A phenylalanine, flanked by two prolines, marked the site. It lay in a loop of our target, a bacterial septum formation initiator family protein, and the binder facing it was a nanobody. Every structure and binding effect you will meet here was computed, not measured.

The target: MTTPPFAPPTDAELAVVSAQLGREARGVVGIAARCVCGNPTVVATLPRLSDGSPFPTFYYLTHPAAAAAMSTLEADHVMPELALLLDDEDVAAAYLRAHQAYLADRAQFGDVPEIAGVSAGGMPTRVKCLHALAGHALAAGEGVNPIGDEALRRSRWSAERCECVEPGAALGR

The starting nanobody: QVQLVESGGGLVQPGRSLRLSCAASGYILENFDTAWYRQAPGKQRELVASINFIGSINYADSVKGRFTISRDNGKNTVYLQMNSLKPEDTAVYYCNVWDLDYWGQGTQVTVSS

Predicted complex (target, then binder):
């Protein structure tokens, strides 16, 4: 499922994203996924930043609890287990389609030759970064990125159980 | 105009330390997954440590507890602090921007008495 184009982020949304990152948010073109409270969990980002730098991560996981959950899975050596799922030819085909969908979504925001053919997280054949795969799965919805979906399922984190420091802050209330 | 430059290698005795640096120009390392690999003569290149765009870190089992990867975003540089070096750590160490397949030239680390 493709979600671009995005509405421009509001000042309140950017402030929340910057707090989540612990730095000024850069190149945000929209909010790609949200917590039930409305706060961002994933942002979409420009593939070429204003300084000319290429940036391959189009769906950027910003929610601190979600990022921590993915880091826990990586530390618990879950990535090799997830990579074994790619031995199933149906899962591998779905993961290739996820890779192609990711490239198509990002391409709407510019042609950046330096990252041509490079999606995220090790797609289409490897599992190298659960944060990137979870970001894609949250943005695209269940059924698009089979490895991101499984990482989220194995984690204890969910956008439906708010764990934000300031729930609803992105709504500007 | 993307360049990666590794530095900090050298010849050291077992038990000593070295710090490797990977400095980038032409892009911001904070935006990418960066890894250190090493290759000993006659062996395949192996992952040593990685730091992803969020700052999540992974290590090979053989270096866990001895090596530390870090990123200084102000200097656009990724470091590998290598403590308690062993002869088996002898290799050329490479910095890599993971999904872009950009590699530095490598820096030699030799651990020998």
């Amino acid at each position: 499922m493709t979600t671009p184009p995005f509405a421009p982020p509001t000042d309140a949304e950017l402030a929340v994203v910057s707090a989540q990152l612990g730095r000024e948010a850069r190149g945000v073109v929209g909010i790609a996924a949200r917590c039930v409270c409305g706060n961002p969990t994933v942002v979409a980002t420009l593939p070429r930043l204003s300084d000319g730098s290429p940036f391959p991560t189009f769906y950027y996981l910003t929610h601190p609890a979600a990022a921590a959950a993915m880091s826990t899975l990586e530390a618990d050596h879950v990535m090799p287990e997830l990579a074994l799922l790619l031995d199933d030819e149906d899962v591998a085909a779905a993961y290739l389609r996820a890779h192609q969908a990711y490239l198509a979504d990002r391409a709407q925001f510019g042609d950046v030759p330096e990252i041509a053919g490079v999606s995220a997280g090790g797609m289409p054949t490897r599992v190298k970064c659960l944060h990137a795969l979870a970001g894609h799965a949250l943005a695209a919805g269940e059924g698009v990125n089979p490895i991101g979906d499984e990482a989220l399922r194995r984690s204890r984190w969910s956008a439906e159980r708010c764990e934000c420091v300031e729930p609803g802050a992105a709504l500007g209330r | 105009q993307v360049q990666l430059v590794e530095s900090g290698g050298g010849l050291v005795q077992p038990g000593r330390s070295l710090r490797l640096s990977c400095a980038a120009s032409g892009y911001i390392l904070e935006n990418f997954d960066t890894a250190w690999y090493r290759q000993a003569p006659g062996k395949q290149r192996e992952l040593v440590a990685s730091i992803n765009f969020i700052g999540s870190i992974n290590y090979a089992d053989s270096v866990k507890g001895r090596f530390t990867i870090s990123r200084d975003n102000g200097k656009n540089t990724v470091y590998l602090q290598m403590n308690s070096l062993k002869p088996e750590d002898t290799a050329v160490y490479y910095c890599n921007v993971w999904d872009l397949d950009y590699w530095g030239q490598g820096t030699q680390v030799t651990v020998s008495s």

Residues are numbered sequentially along each chain, without an antibody numbering scheme. At the start, the binder's CDR1 lay against the target's Pro54, Phe55, Pro56 and Arg26. CDR2 reached Tyr60, Leu61, Glu74 and His131, while CDR3 met Ile115, Val118 and Lys128. Each mutant was made from the best design so far, which I'll call the template, and compared with it.

## Mutant 1: W98F/D99M

With W98F/D99M, the binder was predicted to bind far less tightly. In CDR3, Trp98 had rested against the target's Lys128, and Asp99 had only grazed its Val118. The mutant could not be placed reliably, so we had no new contacts to inspect. A smaller ring may have covered the lysine's long side chain less well, but the lost charge next door could also have mattered. The template stayed.

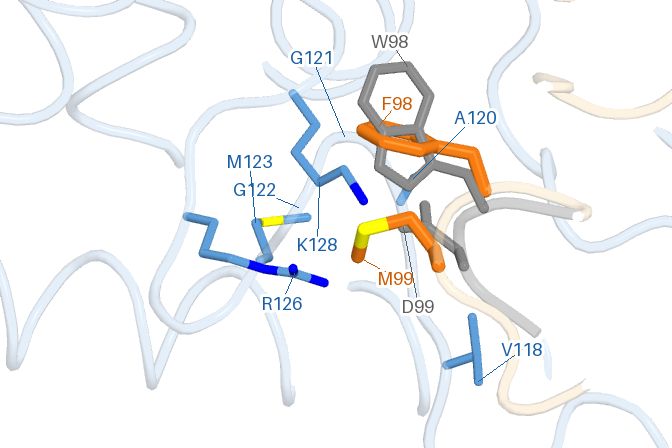
W98F/D99M, laid onto the earlier design's pose near the target's Val118, Arg126 and Lys128, with old side chains gray, new ones orange and target residues blue. Each close-up shows one of several predicted models, with close polar atoms joined by dashes; only those that persist from model to model count as bonds in the text.

## Mutant 2: Y27F/F32L/L100Y

Introducing Y27F/F32L/L100Y sharply decreased the predicted affinity. All three positions had made nonpolar contacts with the target: Tyr27 with Pro54, Phe32 with Pro54 and Pro56, and Leu100 with Ile115 and Val118. No dependable binding arrangement emerged. Aromatic rings stack well on proline, so losing the ring of Phe32 was one plausible cause, and crowding from Tyr100 another. None was kept.

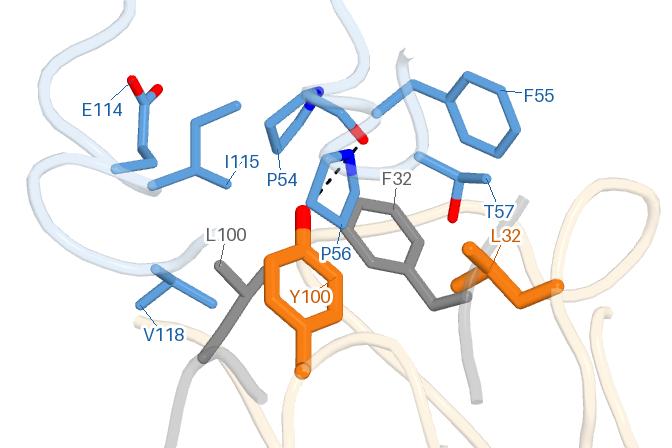
F32L and L100Y beside the target's Pro54, Pro56, Ile115 and Val118.

## Mutant 3: G26P/F32Y

The predicted effect of G26P/F32Y on binding was detrimental. The binder's Gly26 had no lasting contact, while Phe32 lay on the target's two prolines. Again the mutant's position was uncertain. Proline may have constrained the start of CDR1, or the added hydroxyl may have suited that nonpolar patch poorly. We stayed with the starting design.

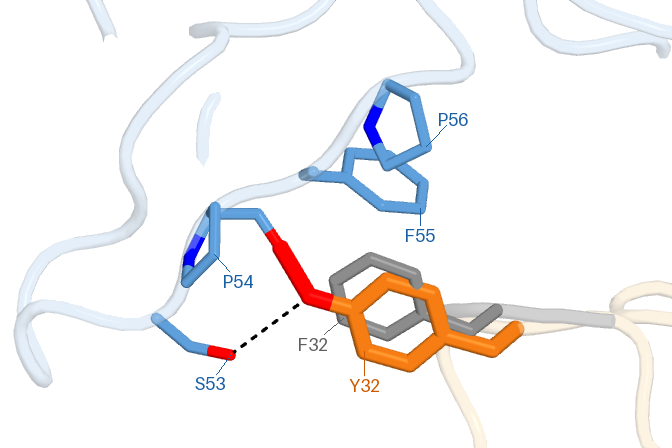
F32Y beside the target's Pro54, Phe55 and Pro56.

## Mutant 4: N31D/I54L/N96D

With N31D/I54L/N96D, the modelled binder held the target far more tightly, and it became the template. In CDR1, Asn31 had hydrogen-bonded to the target's Arg26. Asp31 formed salt bridges with both Arg23 and Arg26, kept its contact with Phe55 and added a backbone hydrogen bond to Tyr60. In CDR3, position 96 went from no stable contact to a salt bridge with the target's Lys128.

The whole binder shifted, too. In CDR2, Leu54 met the target's Leu21 and Pro64, where isoleucine had met Tyr60, Leu61 and His131. Matching acids to a basic surface probably helped, though the three mutations and the shift could not be separated.

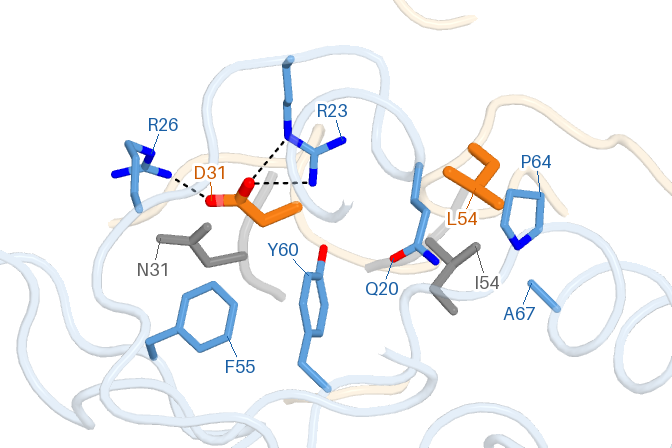
N31D and I54L with the target's Arg23, Arg26, Phe55, Tyr60 and Pro64.

## Mutant 5: I28T/F53Y/D99E

Introducing I28T/F53Y/D99E increased the computed affinity, and all three were carried forward. In CDR2, Tyr53 kept the phenylalanine's packing against the target's Leu21, Tyr60, Leu61 and His131, lost Ala67, and gained a hydrogen bond to the Leu61 backbone. Glu99 traded a hydrogen bond with the target's Thr57 for packing on Pro56, while position 28 stayed peripheral. A satisfied hydroxyl on a well-packed ring was an attractive explanation, but the binder's Asp33 also lost an unfavorable approach to the target's Glu74.

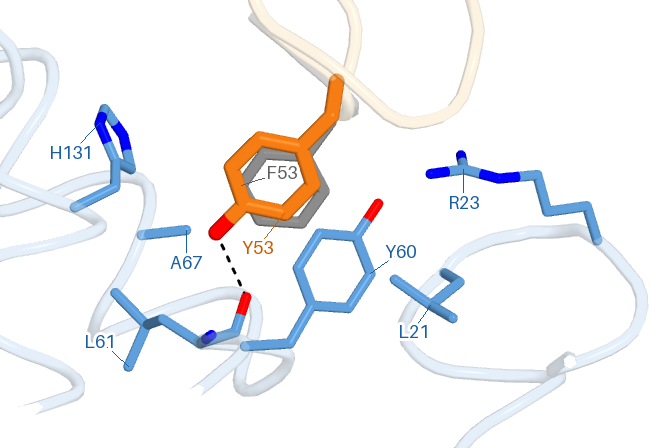
F53Y among the target's Leu21, Tyr60, Leu61 and His131.

## Mutant 6: Y27V/T28G/N58T

The effect of Y27V/T28G/N58T on predicted binding was roughly neutral. Val27 settled against the target's Pro54, which the tyrosine had by now only brushed. Gly28 gave up a marginal contact with the target's Arg26, and Thr58 touched Ala75 just as asparagine had. These positions seemed to tolerate small side chains, and the template was unchanged.

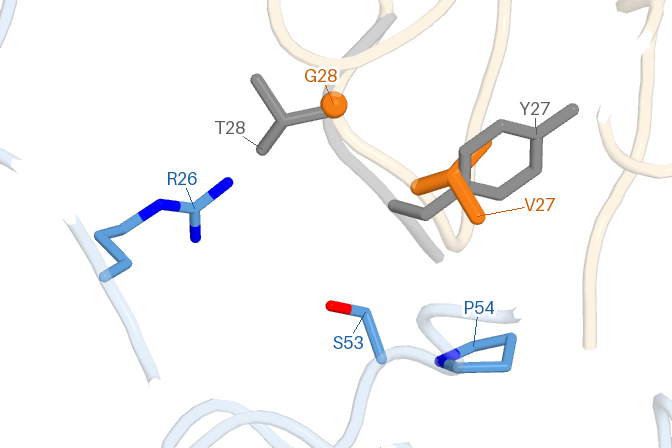
Y27V/T28G near the target's Arg26, Ser53 and Pro54.

## Mutant 7: L54F/I57T/E99W

With L54F/I57T/E99W, the binder was expected to bind about as tightly as before. Phe54 kept the leucine's contact with the target's Leu21 and added Thr62 and Ala67. Trp99 reached the target's Ile115 as well as Pro56, while the binder's position 57 stayed out of contact. But the binder's Leu100 lost Pro56, so the larger rings may have partly redistributed the packing. We kept the template.

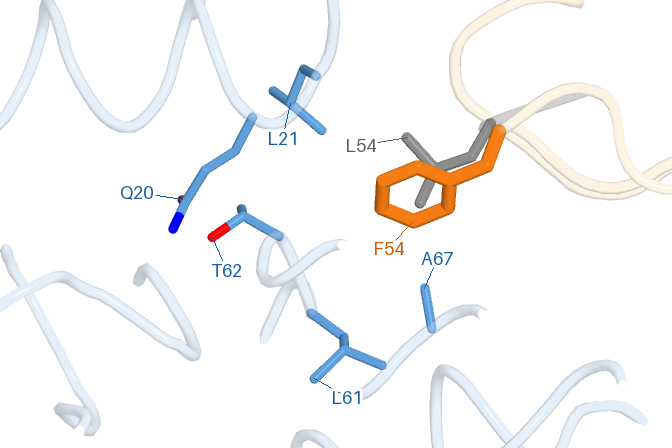
L54F against the target's Leu21, Thr62 and Ala67.

## Mutant 8: Y27M/N52S

Introducing Y27M/N52S raised the predicted affinity, giving us a new template. Met27, like the tyrosine before it, hardly touched the target. In CDR2, Asn52 had hydrogen-bonded to the target's His131, whereas Ser52 only skimmed Ser71 and His131. The binder's Leu54, meanwhile, gained contact with the target's Ala67. Perhaps the smaller serine let CDR2 settle, but the contacts did not really explain the gain.

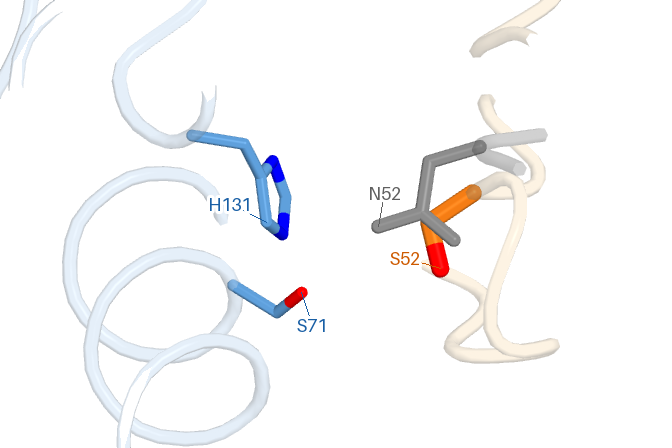
N52S beside the target's Ser71 and His131.

## Mutant 9: Y53I/L54K/E99D

The computed effect of Y53I/L54K/E99D was strongly detrimental, and no trustworthy complex was found. Tyr53 and Leu54 had together covered the target's Leu21, Tyr60, Leu61 and Ala67, while Glu99 made only glancing contacts. Isoleucine could supply neither the ring nor the hydroxyl, and lysine brought a charge to a greasy surface. I suspect those two more than the shortened acid. All were discarded.

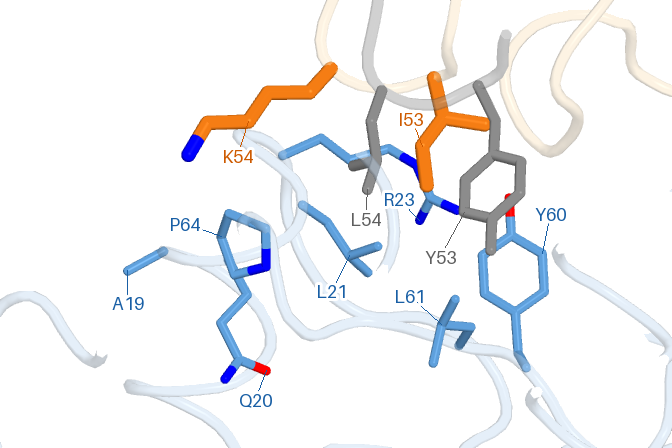
Y53I/L54K near the target's Leu21, Arg23, Tyr60 and Leu61.

## Mutant 10: I57T/D96N/E99W

With I57T/D96N/E99W, the binder appeared in the model to bind about equally well, so the template stood. Asn96 lost the salt bridge to the target's Lys128, Trp99 packed against its Pro56 and Ile115, and the binder's Thr57 again made no steady contact. Elsewhere, the binder's Glu30 gained a salt bridge with the target's Arg23. Either those gains compensated, or the Asp96 bridge mattered less than it looked.

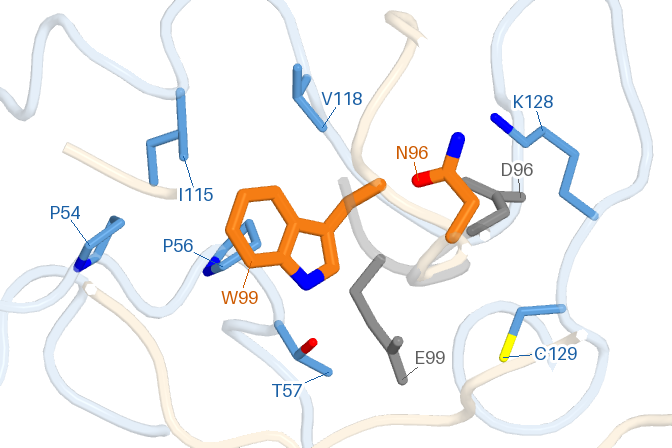
D96N and E99W with the target's Pro56, Ile115 and Lys128.

## Mutant 11: T28P/F32I/Y53K

Introducing T28P/F32I/Y53K greatly lowered the predicted affinity and left the binder's placement in doubt. Thr28 had been peripheral, but Phe32 had packed against the target's Phe55 and Pro56, and Tyr53 against its Leu21, Tyr60 and Leu61. Removing both rings probably undermined both patches, and Lys53 would have put a positive charge near the target's Arg23. The template was retained.

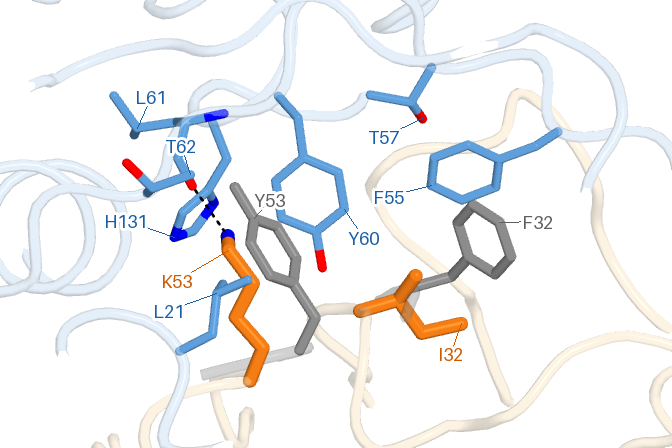
F32I and Y53K near the target's Phe55, Leu21, Tyr60 and Leu61.

## Mutant 12: N58V/W98E/D101N

The modelled effect of N58V/W98E/D101N was unfavorable. Val58 preserved the contact with the target's Ala75, but CDR3 changed more. Glu98 kept the target's Cys129, lost the tryptophan's packing on Lys128 and came near Glu74, a like charge. Asp101 had formed salt bridges with the target's Arg126 and Lys128, whereas Asn101 managed only a hydrogen bond to Arg126. Either CDR3 mutation could have accounted for the loss, and nothing was kept.

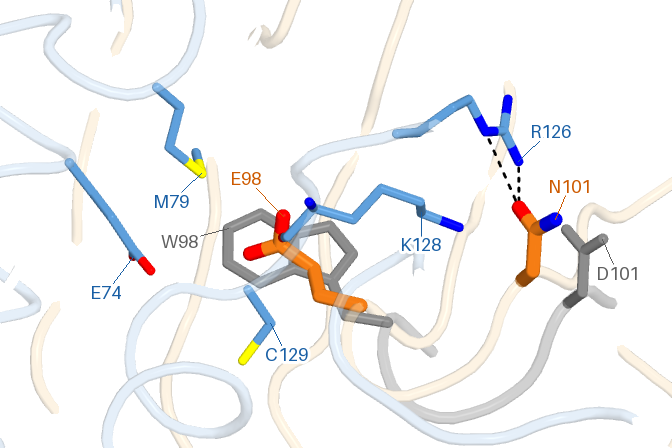
W98E/D101N with the target's Glu74, Arg126, Lys128 and Cys129.

## Mutant 13: D31E/L100P

With D31E/L100P, the binder was predicted to bind much more weakly. Yet Glu31 kept both arginine salt bridges, added packing on the target's Leu49 and made a further hydrogen bond to Tyr60. Pro100 still touched the target's Pro56, as leucine had. The contacts did not account for this result. Proline may have strained CDR3, or the longer acid may have fitted awkwardly. The template stayed.

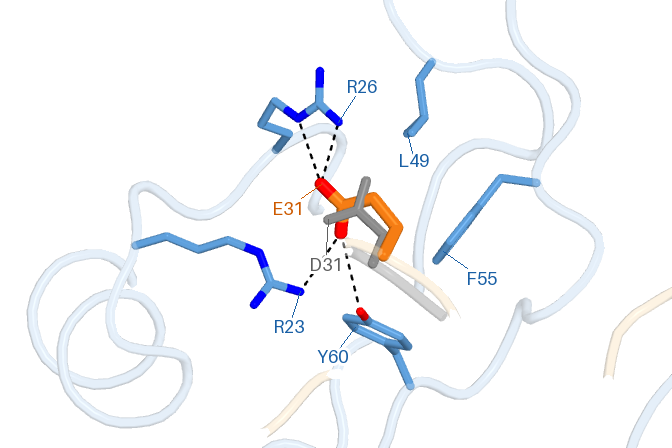
D31E with the target's Arg23, Arg26, Leu49 and Tyr60.

## Mutant 14: E30K/L54I

Introducing E30K/L54I reduced the expected affinity. In CDR1, Lys30 still lay against the target's Arg23 but lost the backbone hydrogen bond, and it put a positive charge beside that arginine. In CDR2, Ile54 kept the target's Ala67 but lost Leu21, perhaps because isoleucine branches closer to the backbone. Both were plausible costs, and neither mutation was adopted.

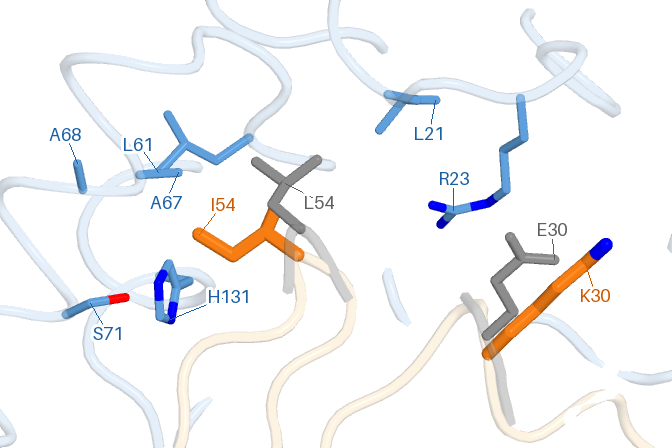
E30K/L54I near the target's Arg23, Leu21 and Ala67.

## Mutant 15: N58Y/D101R

The effect of N58Y/D101R on predicted binding was severely detrimental. Tyr58 kept the target's Ala75 and added His77. Arg101, however, replaced the salt bridges to the target's Arg126 and Lys128 with a positive charge close to Arg126. Repulsion was the likelier cause, though the bulky tyrosine was not tested alone. The template was left as it was.

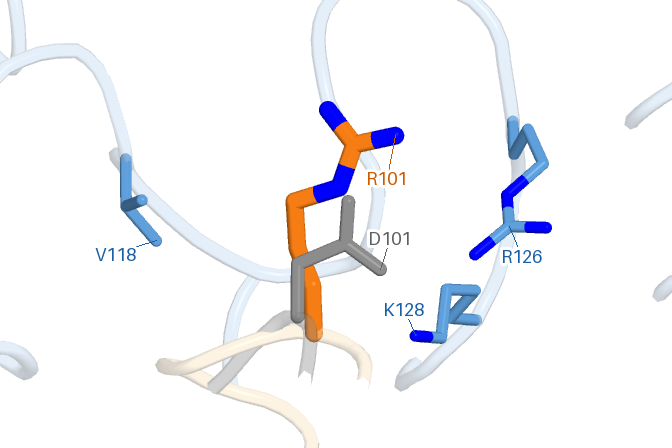
D101R facing the target's Arg126 and Lys128.

## What this target wanted

The best design overall was mutant 8, carrying Y27M/I28T/N31D/N52S/F53Y/I54L/N96D/D99E. It had a confidently modelled interface and was predicted to bind far better than the starting nanobody.

Its sequence: QVQLVESGGGLVQPGRSLRLSCAASGMTLEDFDTAWYRQAPGKQRELVASISYLGSINYADSVKGRFTISRDNGKNTVYLQMNSLKPEDTAVYYCDVWELDYWGQGTQVTVSS

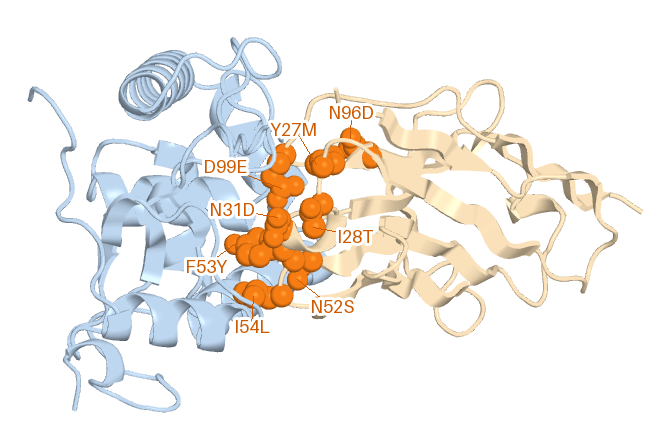
The whole final complex, with the target pale blue, the binder pale orange and the side chains that differ from the start as orange spheres.

Every mutant combined mutations, so the lessons for single positions remain inferences. The predictions favored acids facing the target's two basic patches: the binder's Asp31, with Glu30 beside it, at Arg23 and Arg26, and its Asp101 at Arg126 and Lys128. Asp96 joined the second patch but appeared more dispensable.

They also favored three aromatic side chains on the binder: Phe32 against the target's Phe55 and Pro56, Tyr53 against Leu21, Tyr60 and Leu61, and Trp98 against Lys128 and Cys129. Binder position 54 suited leucine or phenylalanine reaching the target's Leu21, position 100 did best as leucine, and serine at 52 belonged to an improved design. Positions 27, 28, 57 and 99 allowed more variety.

What the predictions disfavored was positive charge near the target's arginines or on its nonpolar surface, an acid at binder position 98 near the target's Glu74, and replacement of any of those three aromatic residues. Every mutant with a new proline in or beside a binding loop also fared worse, and added contacts alone did not ensure tighter predicted binding.